Substitutions in a minibinder against a SpoIIAA-like protein

A protein surface that mixes nonpolar side chains, exposed backbone and charged groups asks several things of a binder at once. Covering the nonpolar parts releases water, but any polar group covered along with them needs a new partner. The site considered here, on a SpoIIAA-like protein from Maricaulis, poses this problem across helices and an adjoining loop. No one has measured binding for these designs, and every structure and outcome below is computed.

The target sequence is: MEFEFEPENRLCIYRISGQVTTDLLMATFARARAHEGWSDHYDFMTILTRASLSAMPGPAMTELQTRMAKADPVKSGPRRRAAIVCNDELSHAMLAFWEATAGQRLTTEERVFETERDARAWLAEAP

The starting design, an 82-residue minibinder, is: DLEELKEELRKLKRSLKGLKKFYRKLKKLAKRNKDNPDWLKENIKFAKEEIKKAKKEIKKAEKKIDDNDDDDDDEEEEEEED

In silico complex, binder last:
């Protein structure tokens, strides 16, 4: 589980591999927020192409959204974008739930893509 | 106010659409997986329950909008045509 910053693109990137759990994601997000390169104005791109969501059923995703909303330091300002990249059918199914429910719990605009290229194109659009 | 109630309803309807999409994708996976593992069965059951909840919330939001148009909580009876 790694994160990196692209300041030129105002972007925080998470590269997740292996089995995803709520605790693992929350720990990763906390490390990124504590890093000296963090900015509250960055958009997000989360890469799941080498990850498995089989341990993230709907209730776990609801819990994750609730915990993310509680931990989010950004309460106002332009809505940040969060692109999620995955390329398998199970992930797309589970992330349909995420897209359906994120707007009620999160301050970010959440969208799912099949490729990094498409995610980056969306993130580069004017807000 | 009435505009806020209408926006809430639009959000709930978008969410319901997405929940139905989630359900359909899970059912498609289940058809292709003859052994249909427990986690998939549980997620299908969860999706059905979430759809029921969303429909109830939509009904509640529609009633709030209807009450605001016809009969208000504190000063709305003056906003009605009747």
């Amino acid at each position: 589980m790694e994160f990196e910053f692209e300041p030129e693109n105002r972007l925080c990137i998470y590269r997740i591999s292996g089995q995803v759990t709520t605790d693992l994601l929350m720990a990763t997000f906390a490390r990124a927020r504590a890093h000296e390169g963090w900015s509250d104005h960055y958009d997000f791109m989360t890469i799941l192409t080498r990850a498995s969501l089989s341990a993230m059923p709907g209730p776990a995703m609801t819990e994750l959204q609730t915990r993310m909303a509680k931990a989010d330091p950004v309460k106002s300002g332009p809505r940040r974008r969060a692109a999620i990249v995955c390329n398998d059918e199970l992930s797309h199914a589970m992330l349909a739930f995420w897209e359906a429910t994120a707007g009620q719990r999160l301050t970010t605009e959440e969208r799912v893509f099949e490729t990094e290229r498409d995610a980056r194109a969306w993130l580069a659009e004017a807000p | 106010d009435l505009e806020e109630l209408k926006e809430e309803l639009r959000k709930l309807k978008r969410s319901l659409k997405g929940l139905k999409k989630f359900y359909r994708k899970l059912k498609k996976l289940a058809k292709r997986n003859k052994d249909n593992p427990d986690w998939l069965k549980e997620n299908i059951k969860f999706a059905k329950e979430e759809i029921k909840k969303a429909k109830k919330e939509i009904k509640k939001a529609e009633k709030k909008i209807d009450d605001n148009d016809d009969d208000d909580d504190d000063e709305e009876e003056e906003e009605e045509e009747d």

The binder meets the site with two helices. Along the first, Ser15 hydrogen-bonds to the target's Gln104 and Ala100 backbone, while Leu19 lies against target Phe97 and Ala100. Binder Phe22 and Lys25 cover the area around target Ala93, and binder Leu29 and Arg32 reach toward target Glu89. The second helix contributes Trp39, which rests on target Leu90, along with Asn43 and Phe46 near target Gly58. Each mutant is made from the best design so far, called the parent, and compared with it.

N36H changes a residue in the loop between the binder's helices, where Asn36 has no persistent contact with the target. The mutant is predicted to bind better and becomes the parent. His36 has no persistent contact in this model either, but nearby binder Trp39 now lies against target Ser54 and Pro57 and hydrogen-bonds to the Ser54 backbone. Binder Ser15 loses its hydrogen bond to target Gln104. The benefit may be indirect, with the altered loop helping to seat the start of the second helix.

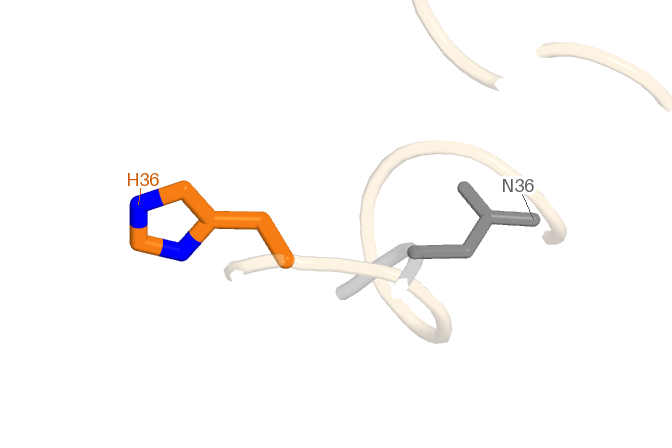
N36H is shown with the old binder laid onto the new pose, the old side chain in gray and the new in orange; target residues, blue in close-ups, are too distant to appear here. The close-ups each come from a single predicted structure, whose polar contacts are dashed; some don't hold up in repeat predictions, and the text doesn't count them.

F46E puts a carboxylate on the second helix in place of a ring that rests against target Gly58, Pro59 and Phe97. Predicted binding is far worse. The mutant cannot be placed reliably on the target, so its contacts are unknown. A likely explanation is that glutamate gives up a broad nonpolar face and brings a charge to a patch with nothing to balance it.

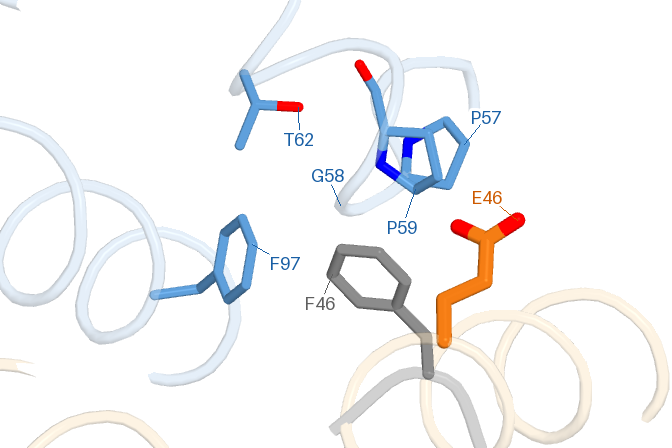
F46E is shown with target Pro57, Gly58, Pro59, Thr62 and Phe97.

In K11V, valine replaces a first-helix lysine that only grazes target Gln104. This mutant is predicted to bind about as well as the parent, which stays in place. Val11 does settle against Gln104, but a small contact with a polar residue at the rim probably offers little.

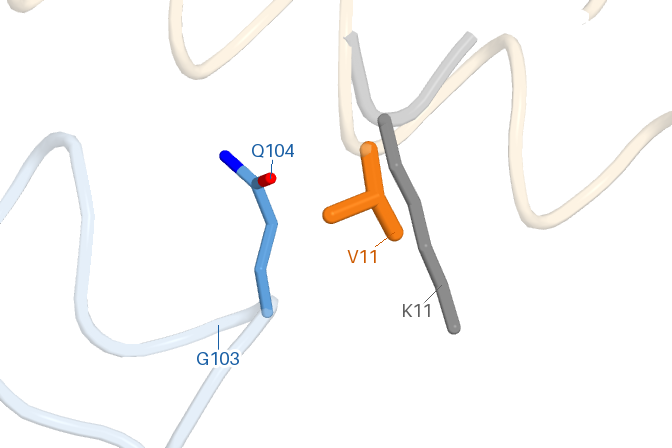
K11V is shown beside target Gly103 and Gln104.

N43K lengthens a second-helix side chain and gives it a positive charge. The parent's Asn43 touches target Pro57 and Met94 and hydrogen-bonds to the backbone of Gly58. The mutant is predicted to bind worse. Lys43 bonds instead to the backbone of target Ser54 and Met56 and lies against Ser54, Leu90 and Met94. Binder Leu26, Arg32 and Glu42 pick up contacts, but binder Trp39 loses its bond to target Ser54 and its contact with Pro57, and binder Phe22 leaves target Ala96. Lysine seems to disturb an arrangement that the shorter amide fits, and the new contacts do not make up for it.

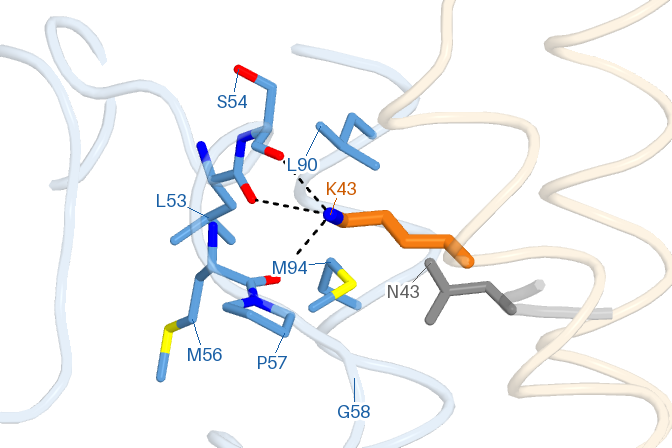
N43K is shown among target residues including Ser54, Met56, Pro57, Gly58, Leu90 and Met94.

F22I alters the middle of the first helix, where Phe22 lies across target Ala93, Met94, Ala96 and Phe97. The prediction is for far worse binding, and no dependable bound arrangement emerges. Isoleucine is also hydrophobic, which suggests that shape matters here. The small target alanines leave room for a flat ring, and a shorter, branched side chain probably cannot fill it.

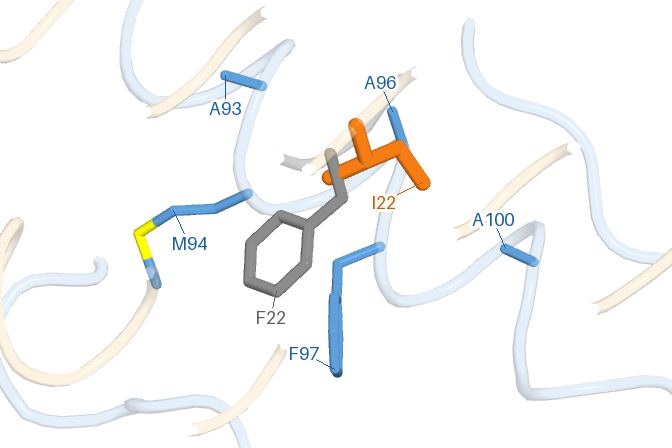
F22I is shown with target Ala93, Met94, Ala96, Phe97 and Ala100.

F46N places a small, neutral amide where the binder's ring covers target Gly58, Pro59 and Phe97. It is predicted to bind far worse, with no trustworthy model of the complex. Since asparagine is uncharged, the glutamate result is unlikely to reflect charge alone. Both substitutions remove the nonpolar ring.

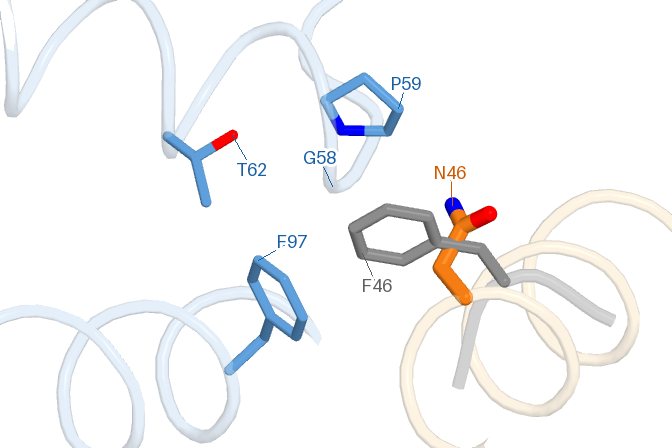
F46N is shown with target Gly58, Pro59, Thr62 and Phe97.

F46W offers a larger aromatic group to the same target residues, Gly58, Pro59 and Phe97. This mutant too is predicted to bind far worse, and its position on the target is uncertain. The indole may be too bulky to fit so near the target backbone. Taken together, the substitutions at binder position 46 suggest a need for both the nonpolar character and the dimensions of phenylalanine.

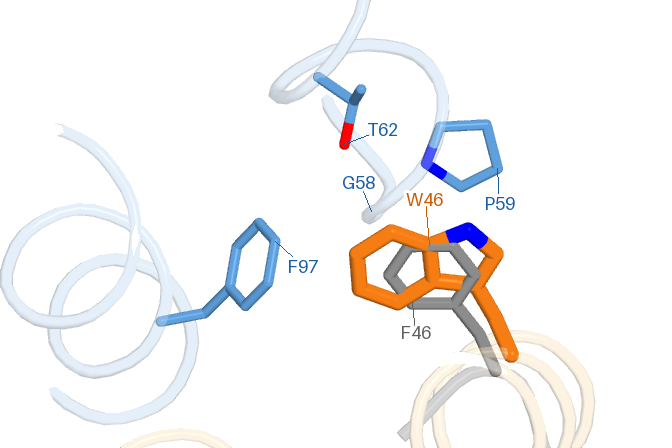
F46W is shown with target Gly58, Pro59, Thr62 and Phe97.

K25N shortens a first-helix residue that lies along target Ala93 and Ala96. Binding is predicted to be worse. Asn25 keeps only the contact with Ala93. Lysine carries a stretch of hydrocarbon below its charge, and asparagine probably covers the alanine surface less well. Asparagine is also less favorable in a helix, which could contribute.

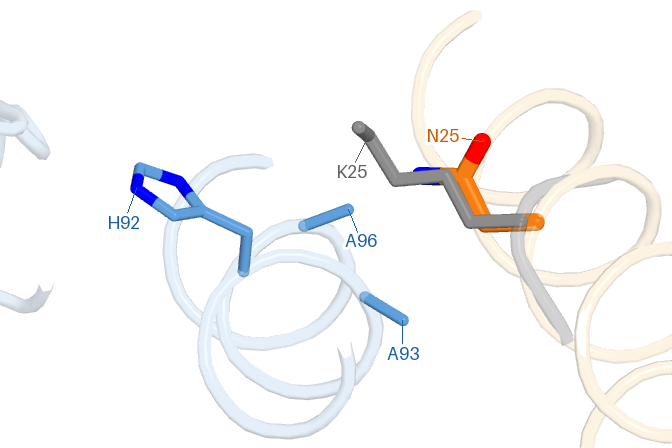
K25N is shown next to target His92, Ala93 and Ala96.

F22M exchanges the ring that spans target Ala93, Met94, Ala96 and Phe97 for a flexible nonpolar chain. The mutant is predicted to bind far worse. Met22 still reaches Met94 and Phe97 but misses the alanines. Although binder Leu26 gains a contact with target Ala93, binder Ser15 and Leu19 lose hold of target Ala100, and binder Lys25 leaves target Ala96. Alongside the isoleucine result, this suggests that the ring helps position much of the first helix.

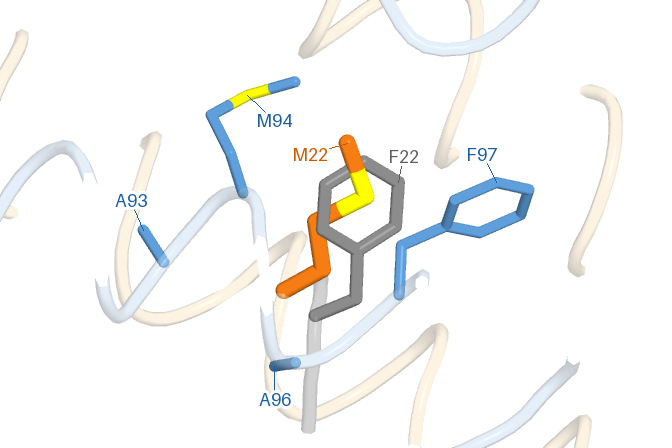
F22M is shown with target Ala93, Met94, Ala96 and Phe97.

R32K swaps one positive residue for another near the end of the first helix, where Arg32 forms a salt bridge with target Glu89. Predicted binding is essentially unchanged, and the parent keeps arginine. Lys32 forms the same bridge, so either charged group appears able to serve.

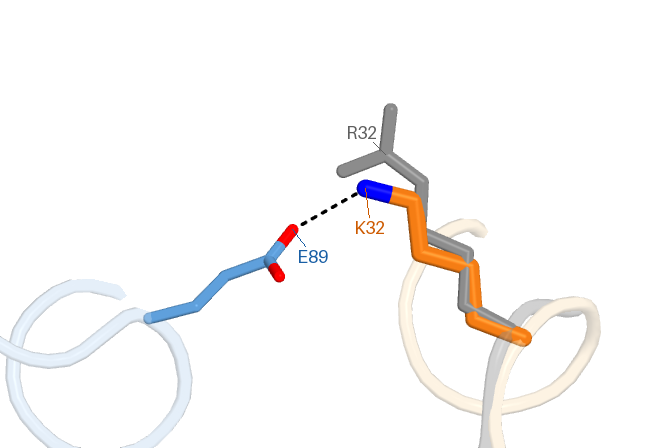
R32K is shown with target Glu89.

W39F reduces the size of an aromatic residue early in the second helix. In the parent, Trp39 touches target Ser54, Pro57, Leu90 and Met94 and hydrogen-bonds to the Ser54 backbone. The mutant is predicted to bind better, so the parent now carries both N36H and W39F. Phe39 cannot make the hydrogen bond, but it keeps the other contacts and adds target Met56. Elsewhere, binder Lys25 slips off target Ala96. The smaller ring probably fits more closely between the target's loop and helix. Giving up the hydrogen bond may cost little, since such bonds only replace ones made with water.

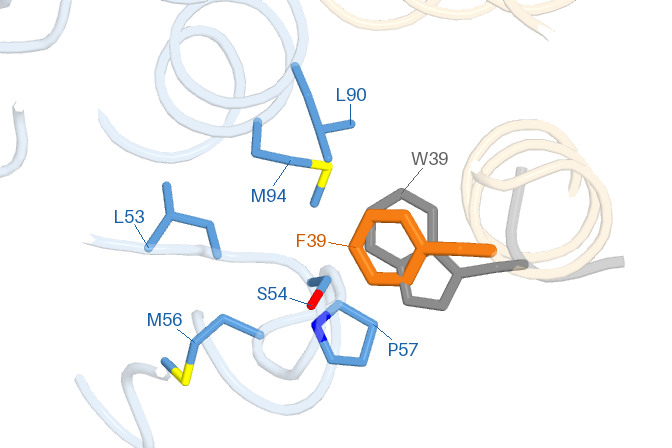
W39F is shown among target Leu53, Ser54, Met56, Pro57, Leu90 and Met94.

K25Y introduces a ring on the first helix, where the current parent's lysine touches only target Ala93. The predicted binding stays about the same, and the substitution is not kept. Tyr25 reaches both Ala93 and Ala96, and binder Ser15 regains its bond to target Gln104. Lysine and tyrosine may each supply enough nonpolar surface where asparagine does not, but touching Ala96 does not by itself seem to decide the outcome.

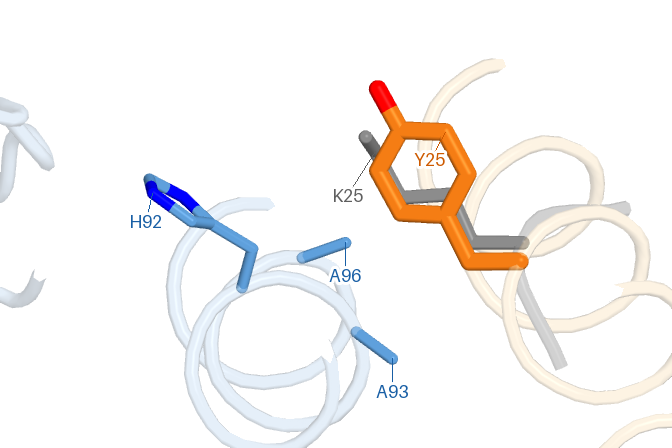
K25Y is shown next to target His92, Ala93 and Ala96.

D66G removes a side chain far along the second helix, where Asp66 makes no lasting contact with the target. The mutant is predicted to bind much like the parent and is set aside. Gly66 also stays clear of the target, although binder Lys25 recovers its contact with target Ala96. Glycine can loosen a helix, but any such effect is probably too remote to matter at the interface.

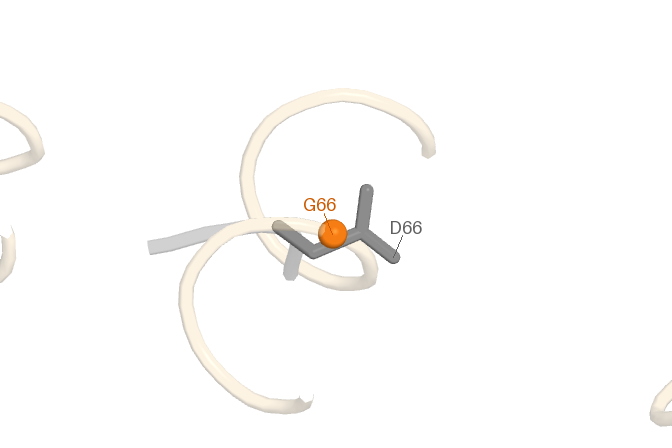
D66G is shown with the old binder laid onto the new pose and no target residue near enough to draw.

K34P places proline in the binder's connecting loop, at a lysine with no regular partner on the target. There is no appreciable change in predicted binding, and the parent stands. Pro34 gains no partner either. The loop apparently accepts a more restricted backbone at this position.

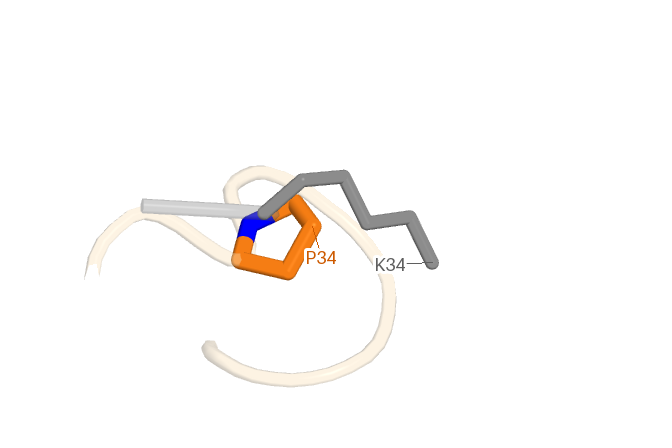
K34P is shown with no target residue close enough to include.

F39Q substitutes a polar amide for the second-helix ring that sits among target Ser54, Met56, Pro57, Leu90 and Met94. Far worse binding is predicted. Gln39 touches Ser54 and hydrogen-bonds to its backbone, as tryptophan does, but loses the rest of the patch, while binder Lys25 regains target Ala96. Of the three residues seen at position 39, the one unable to form that bond fares best. Filling the nonpolar space therefore seems to matter more than bonding to its edge.

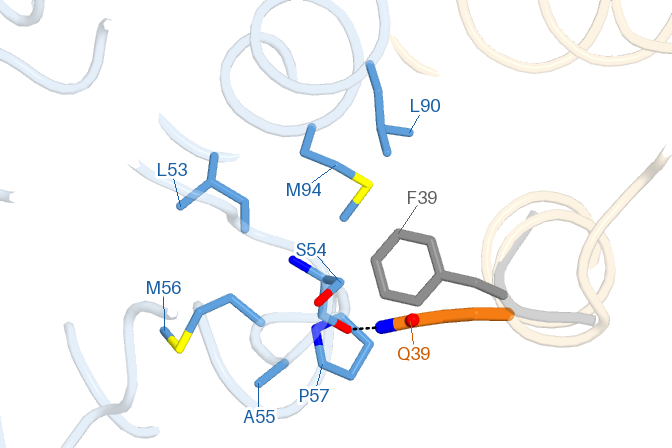
F39Q is shown among target residues including Ser54, Met56, Pro57, Leu90 and Met94.

E76D shortens a residue in the binder's acidic tail, where Glu76 has no sustained contact with the target. The mutant is predicted to bind about equally well and is not carried forward. Asp76 likewise makes no sustained contact, and a change that preserves charge away from the site would be expected to do little.

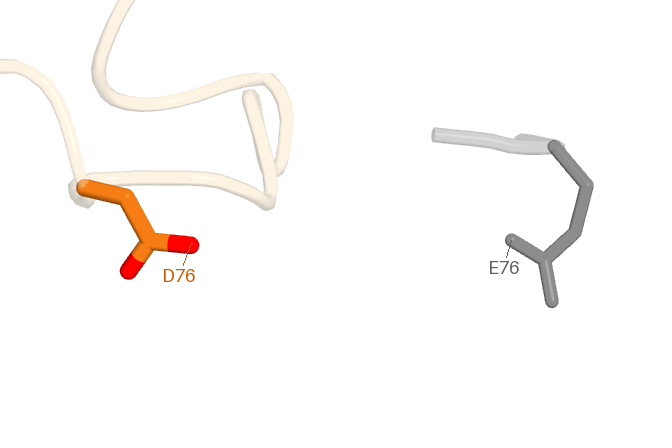
E76D is shown with the old binder laid onto the new pose and no target residue within drawing range.

The best design overall carries N36H and W39F, and it is predicted to bind far better than the starting design. Its interface is modelled with confidence, and in that model binder His36 also rests against target Ser54.

Its sequence is: DLEELKEELRKLKRSLKGLKKFYRKLKKLAKRNKDHPDFLKENIKFAKEEIKKAKKEIKKAEKKIDDNDDDDDDEEEEEEED

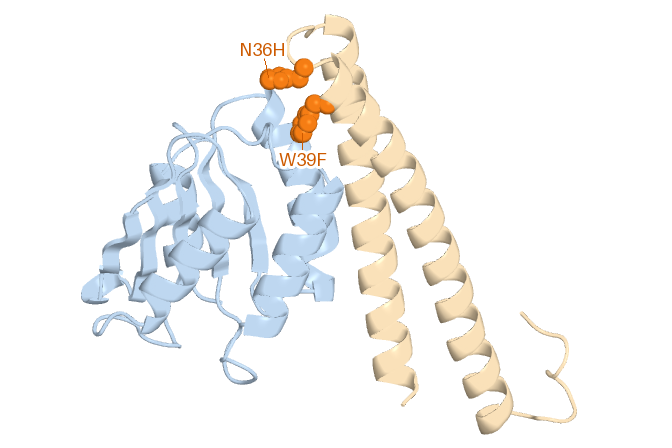
The whole final complex is shown with the target in pale blue, the binder in pale orange and the side chains changed by N36H and W39F as orange spheres.

For this target, the predictions favor an interface built on three binder phenylalanines. Phe22 covers the target helix from Ala93 to Phe97, Phe39 fits between the target's Ser54 to Pro57 loop and its Leu90 and Met94, and Phe46 lies over target Gly58, Pro59 and Phe97. The fit appears specific: isoleucine and methionine are poor replacements at binder position 22, and tryptophan is workable but inferior at 39 and strongly disfavored at 46.

Around these rings, the predictions favor a short amide at binder position 43 that reaches the target's Gly58 backbone, a side chain with some nonpolar length at 25, and histidine over asparagine in the loop at 36. Either arginine or lysine at binder position 32 can pair with target Glu89. Binder Ser15, Leu19 and Leu29 complete the modelled interface, although no mutant tests them, and the substitutions tried at 11, 34, 66 and 76 make little difference. The changes to avoid are putting polar groups in place of the rings, altering their size or shape, shortening position 25 to asparagine and extending position 43 to lysine, even when the change brings a new hydrogen bond.